Mutating a nanobody against MJ0173

The target was MJ0173, a putative transcriptional regulatory protein from Methanocaldococcus jannaschii. The site lay mostly on helices, with some strand and loop residues, and mixed charged side chains with aromatic and aliphatic ones.

Target sequence: MVEDSFLTDTQIKVLKLRKKGLTQEEIAKMLGTSRANISMIEKRAKENIKKAYNTIKIYNRIMAPLSIEIEEGTDVLEIPDIVFKKADEEGIKVKYNTLELIELIKENASEFIEKRTVKKKFKIYILENGDLDVGGS

Starting nanobody sequence: QLQLVETGGGLVKPGGSLRLSCVVSGFNLRFRAMAWVRQAPGKELEWVSSIRAFSGTTYYEDSVKGRFTISTDNAKNTLYLQMSSLKPEDTAVYYCARDKDWLYPGLWDYDHWGQGTQVTVSS

A model of the two together, with the target as the first chain:
């Protein structure tokens, strides 16, 4: 019994064969179709998977126990204090220390930051599992 | 400038071992998800292994489980793939890749790649 998902039976079959290392040409021969058709099926399958992951990401942000908006002009070095203060008020464990938070923000929110200053506002989410996510408002 | 540089490939006999290294610069490996991806002759790219560097959570393709170990040395900004019990079918160019998504790796969506290192397993 196939579970309800965004992947078709054919997409699942192609993904399984690709996981085994078969080329698109080999799969096309096996399934009696063109390589171009296998390429299109695989592309659509990957798009469906990506959309499903993005859906879960959005859902996890919505359900995040903590969401903190970081305003334009904020000193990046002050962000950990903002996060810790809010997390303490809500009784939420943050699994990153000050230095780790600064580095995570620099790595994953770079488009919102110039040097030490926030140039575009963004949000920091503390997810249910304690992981930190960042995204635009 | 982002760079990923693989080393450690070579010729090895079946049953042998190799350790691949990927030194990264221009970003902090610790806060990323990283992968090894390989391409065998005449085949398409095949995902091999991924790691969330901060947590150390690892993921493996079925055919390499128990034989390959992905790891990081975050202080050296270096990703490793320890390969043992090598088989002729492991012959491929091995690429170090940075997953676009640091929280949800495994989407085969990589934004930066190394140039690759050749691994040949042959008598």

All structures and effects on binding described here were inferred by computation, and none was measured. Numbering runs sequentially along each chain and follows no antibody scheme. Each mutant was made from the best design so far, the incumbent, and compared with it.

Changing Asn28 to Thr in the nanobody's CDR1 was predicted to make no real difference to binding. Asn28 had rested against the target's Glu107 and hydrogen-bonded to it through its own backbone. The mutant could not be placed reliably on the target, so its contacts offered no explanation. The starting design remained the incumbent.

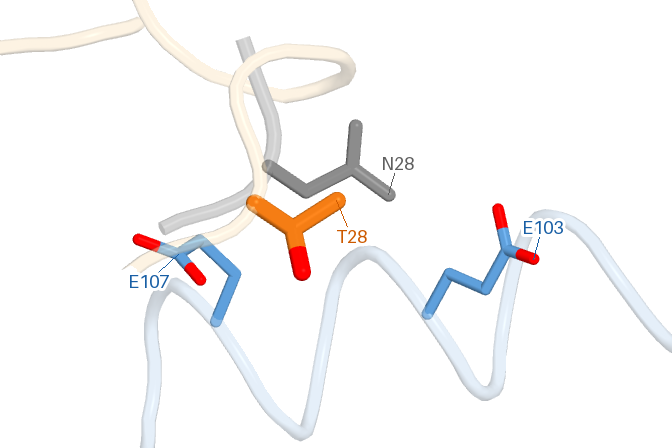
Asn28 to Thr beside the target's Glu103 and Glu107, with the old side chain gray, the new one orange and target residues blue. Throughout, dashed lines are the polar contacts of just the one model drawn; the text follows the consensus of the predictions, so the two can differ.

Predicted binding after mutating Arg32 to Thr, also in CDR1, was about the same. Arginine had hydrogen-bonded to the target's Asn108, whereas threonine found no lasting partner. Framework contacts with the target's Arg18 and Gly21 also disappeared, while CDR3 gained packing against the target's Tyr96 and Lys50. These shifts may have offset one another, and Arg32 stayed.

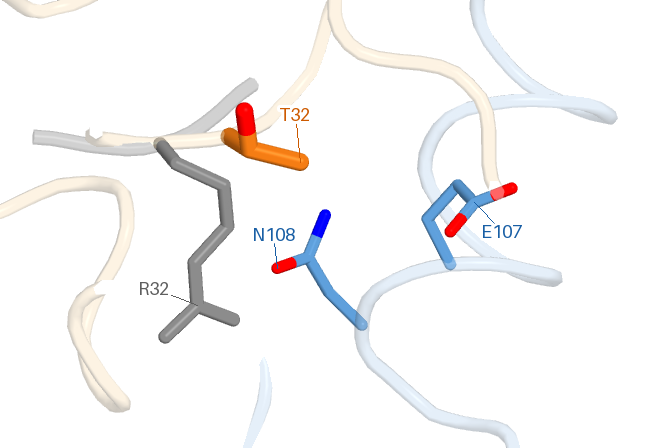
Arg32 to Thr, with the target's Glu107 and Asn108.

In the predictions, Trp102 to Tyr in CDR3 left the nanobody binding far more tightly. Tryptophan had packed against the target's Leu104, Asn108 and Leu132. Tyrosine still lay against Leu104 and Asn108, reached Val134, and formed hydrogen bonds to the target's backbone at Leu132 and Val134. A smaller ring tipped with a hydroxyl, which can both donate and accept hydrogen bonds, seemed to suit this meeting of helix and strand. This mutant became the incumbent.

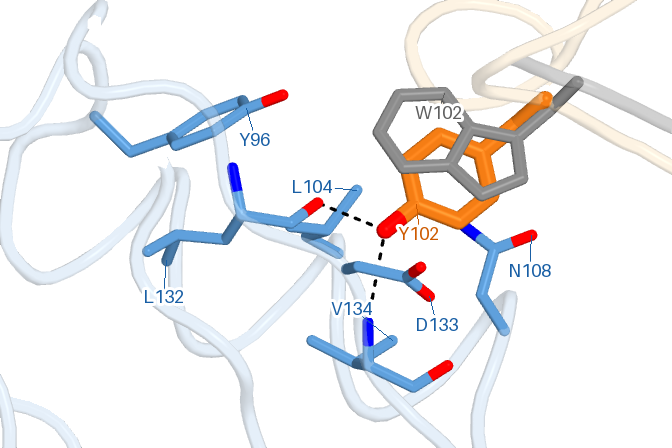
Trp102 to Tyr among the target's Tyr96, Leu104, Asn108, Leu132, Asp133 and Val134.

With Gly106 to Ile in CDR3, computed binding came out about equal to the incumbent's. Glycine had only grazed the target's Tyr53, and isoleucine packed against it. Elsewhere, among other shifts, the binder's Lys100 came near the like-charged target Lys50, and its Arg32 lost a hydrogen bond to the backbone of target Glu107. Such costs may have cancelled the added packing, and the mutation was dropped.

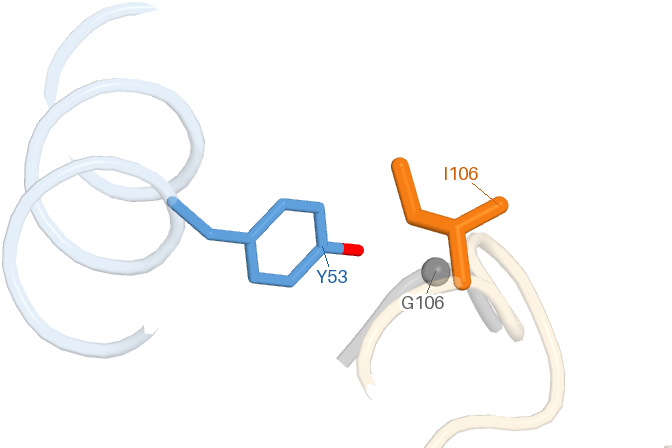
Gly106 to Ile beside the target's Tyr53.

Against the target, the Phe31 to Arg mutant was predicted to perform far worse than the incumbent. This CDR1 ring had nestled among the target's Glu100, Glu103, Leu104 and Glu107, while its backbone hydrogen-bonded to Asn108. The glutamates might seem to invite arginine, but their hydrocarbon stems and the leucine probably offered a surface better suited to a ring. No trustworthy pose emerged to confirm this, and Phe31 was kept.

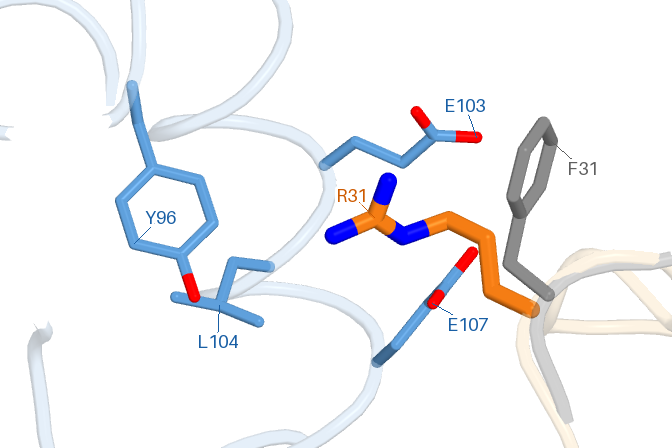
Phe31 to Arg, with the old binder laid onto the new pose, near the target's Tyr96, Glu103, Leu104 and Glu107.

Asn28 to Lys made little difference to expected binding. Lysine preserved the packing and backbone hydrogen bond with the target's Glu107, and added packing and a salt bridge with Glu103. Surface salt bridges often barely repay the cost of displacing water and restraining a flexible side chain, which may have been the case here. The incumbent stood.

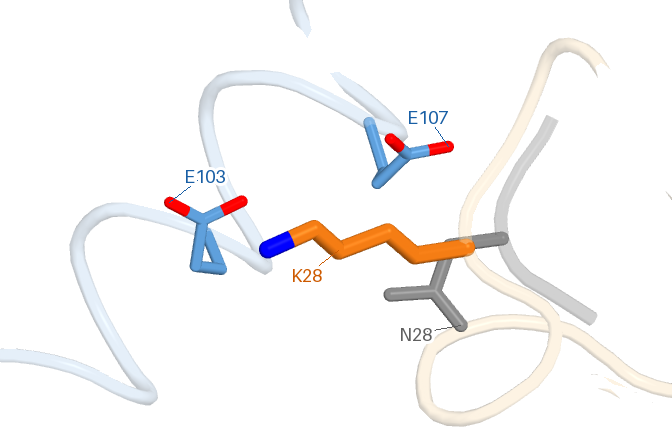
Asn28 to Lys, with the target's Glu103 and Glu107.

Modelled binding after Phe27 to Lys in CDR1 was far weaker. Phenylalanine had only brushed the target's Glu107, and the mutant had no dependable pose, so direct contacts did not explain the loss. An aromatic residue here often tucks into the nanobody itself and may have held CDR1 in shape. The mutation was discarded.

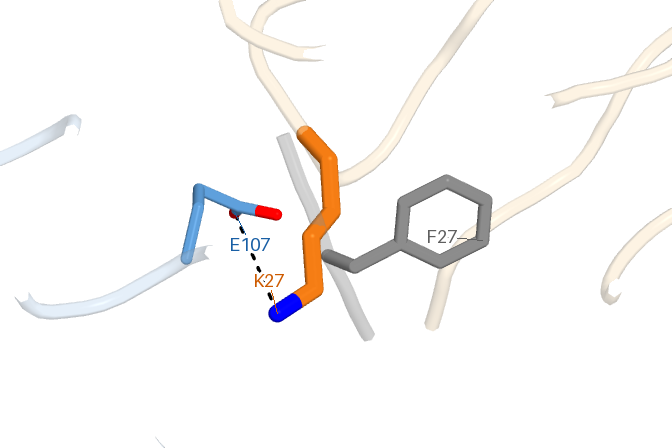
Phe27 to Lys near the target's Glu107.

By prediction, Phe54 to Gly in CDR2 left the nanobody binding far less tightly. The ring had lain against the target's Tyr96 and Glu100. The mutant's placement was uncertain, but glycine has no side chain to supply that packing and could also have loosened the loop. Phe54 stayed.

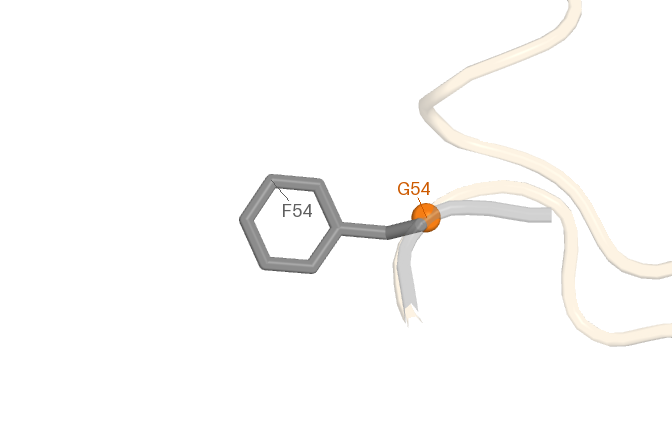
Phe54 to Gly, with the old binder laid onto the new pose and no target residue close enough to draw.

With Arg52 to Asn, also in CDR2, predicted binding came out far weaker than the incumbent's. Arginine had formed a salt bridge with the target's Asp131 and a hydrogen bond with Tyr96. Short, neutral asparagine presumably lacked the reach and charge to replace it, although the new complex could not be modelled with confidence. Arg52 was retained.

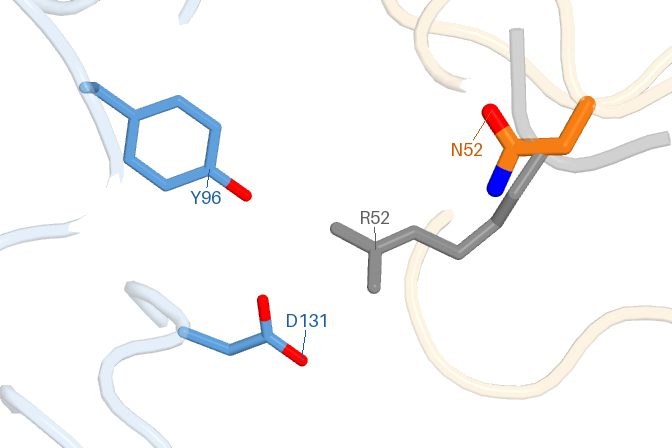
Arg52 to Asn, with the target's Tyr96 and Asp131.

The Asp109 to Glu mutant in CDR3 was computed to perform on par with the incumbent. Both acids formed a salt bridge with the target's Lys50, and the longer glutamate also packed against it. Meanwhile the binder's Leu103 moved from target Asp131 to Leu127. Either length apparently served to pair the charges, and the mutation was not carried forward.

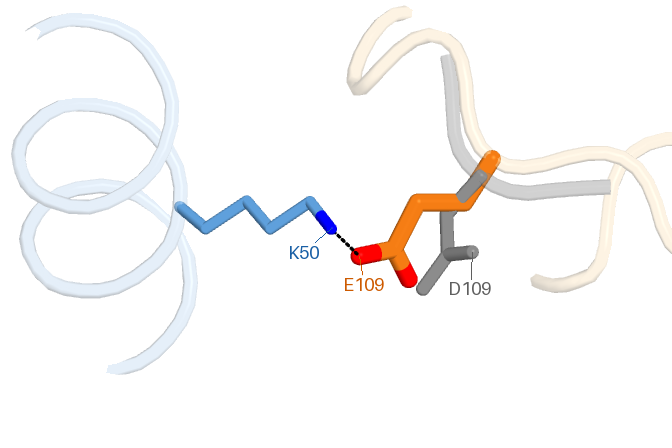
Asp109 to Glu beside the target's Lys50.

Asn28 to Thr, now made in the design carrying Tyr102, was predicted to impair binding. Threonine kept the backbone hydrogen bond to the target's Glu107 but no longer packed against it. The binder's Arg32 also traded its hydrogen bond to that glutamate's backbone for packing, and framework contacts shifted. Threonine, which branches close to the backbone, may have fitted less well than asparagine or lysine. It was rejected, and its earlier neutral result suggested that a mutation's effect can depend on the surrounding sequence.

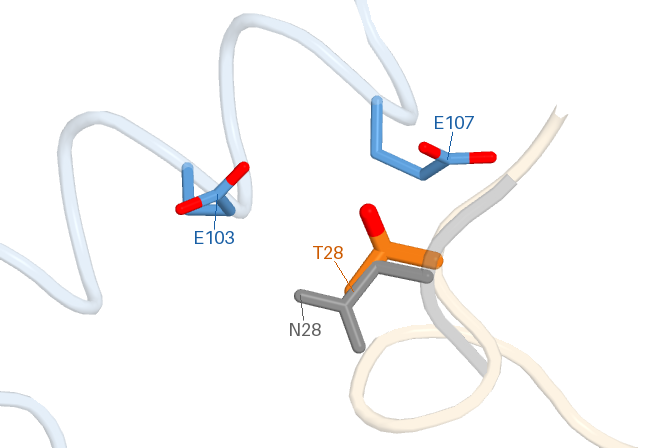
Asn28 to Thr near the target's Glu103 and Glu107.

Expected binding after Gly106 to Phe was slightly stronger. Where glycine had scarcely reached the target's Tyr53, phenylalanine settled against it. Isoleucine had also packed there without benefit, so the small gain may have come from pairing aromatic rings, or from leaving the other contacts undisturbed. This mutant, carrying Tyr102 and Phe106, became the incumbent.

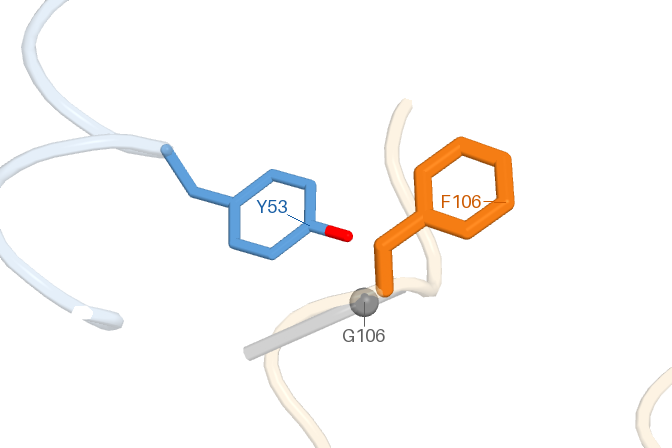
Gly106 to Phe beside the target's Tyr53.

As modelled, Asp99 to His in CDR3 left the nanobody binding slightly more tightly. Neither residue made a persistent contact with the target, so the effect was probably indirect, perhaps a change in how the loop sat. In keeping with that, the binder's Trp108 gained packing against target Ile49, while its Leu107 came away from target Lys50. His99 joined the incumbent.

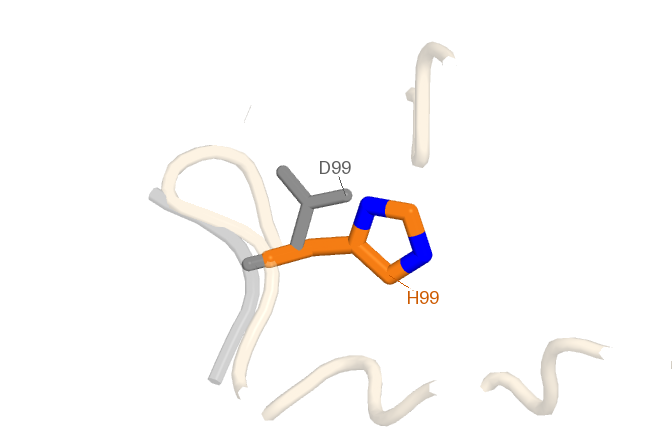
Asp99 to His, with no target residue close enough to draw.

With Trp108 to Glu in CDR3, computed binding came out far weaker than the incumbent's. Tryptophan had rested on the target's Ile49, whereas glutamate lay against Lys50. The binder's Asn28 gained a hydrogen bond to target Glu103, but its Tyr102 lost the one to the backbone of target Val134. Bringing an acid near a lysine apparently could not make up for the lost nonpolar packing and the disturbance at Tyr102. Trp108 was kept.

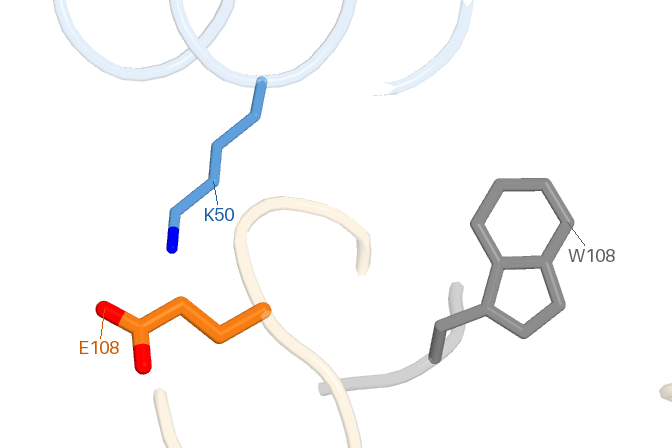
Trp108 to Glu, with the old binder laid onto the new pose, beside the target's Lys50.

The best design overall combined Trp102 to Tyr, Gly106 to Phe and Asp99 to His, all in CDR3. It was predicted to bind far better than the starting nanobody, and its interface was modelled with confidence.

Final nanobody sequence: QLQLVETGGGLVKPGGSLRLSCVVSGFNLRFRAMAWVRQAPGKELEWVSSIRAFSGTTYYEDSVKGRFTISTDNAKNTLYLQMSSLKPEDTAVYYCARHKDYLYPFLWDYDHWGQGTQVTVSS

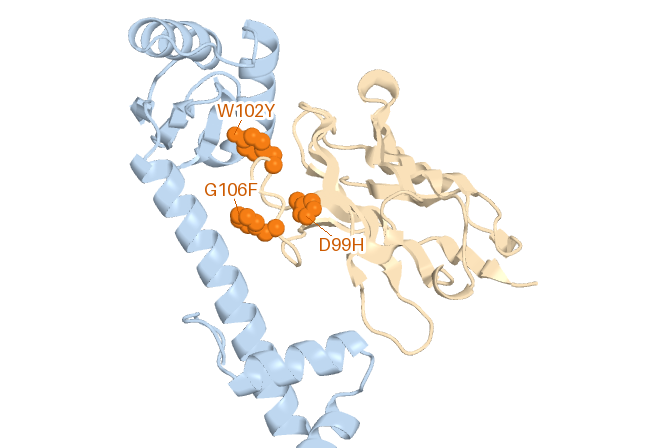
The whole final complex, with the target pale blue, the binder pale orange and the side chains that differ from the start as orange spheres.

For this target, the predictions favored aromatic side chains supported by well-placed polar groups. The clearest preference was for tyrosine at binder position 102, packing against the target's Leu104 and Asn108 while hydrogen-bonding to the backbone of Leu132 and Val134. They also favored keeping Phe31 against the target helix spanning Glu100 to Glu107, Phe54 against target Tyr96, Trp108 against target Ile49, and the long, positive Arg52 opposite target Asp131. In the binder's CDR3, phenylalanine at 106 and histidine at 99 offered smaller predicted gains, and either acid served at 109, opposite target Lys50.

The predictions argued against replacing the binder's aromatic residues at 27, 31 or 108 with charged ones, even where an opposite charge lay nearby on the target. They likewise disfavored removing the ring at 54, putting a short neutral residue at 52, and placing threonine at 28 once Tyr102 was present.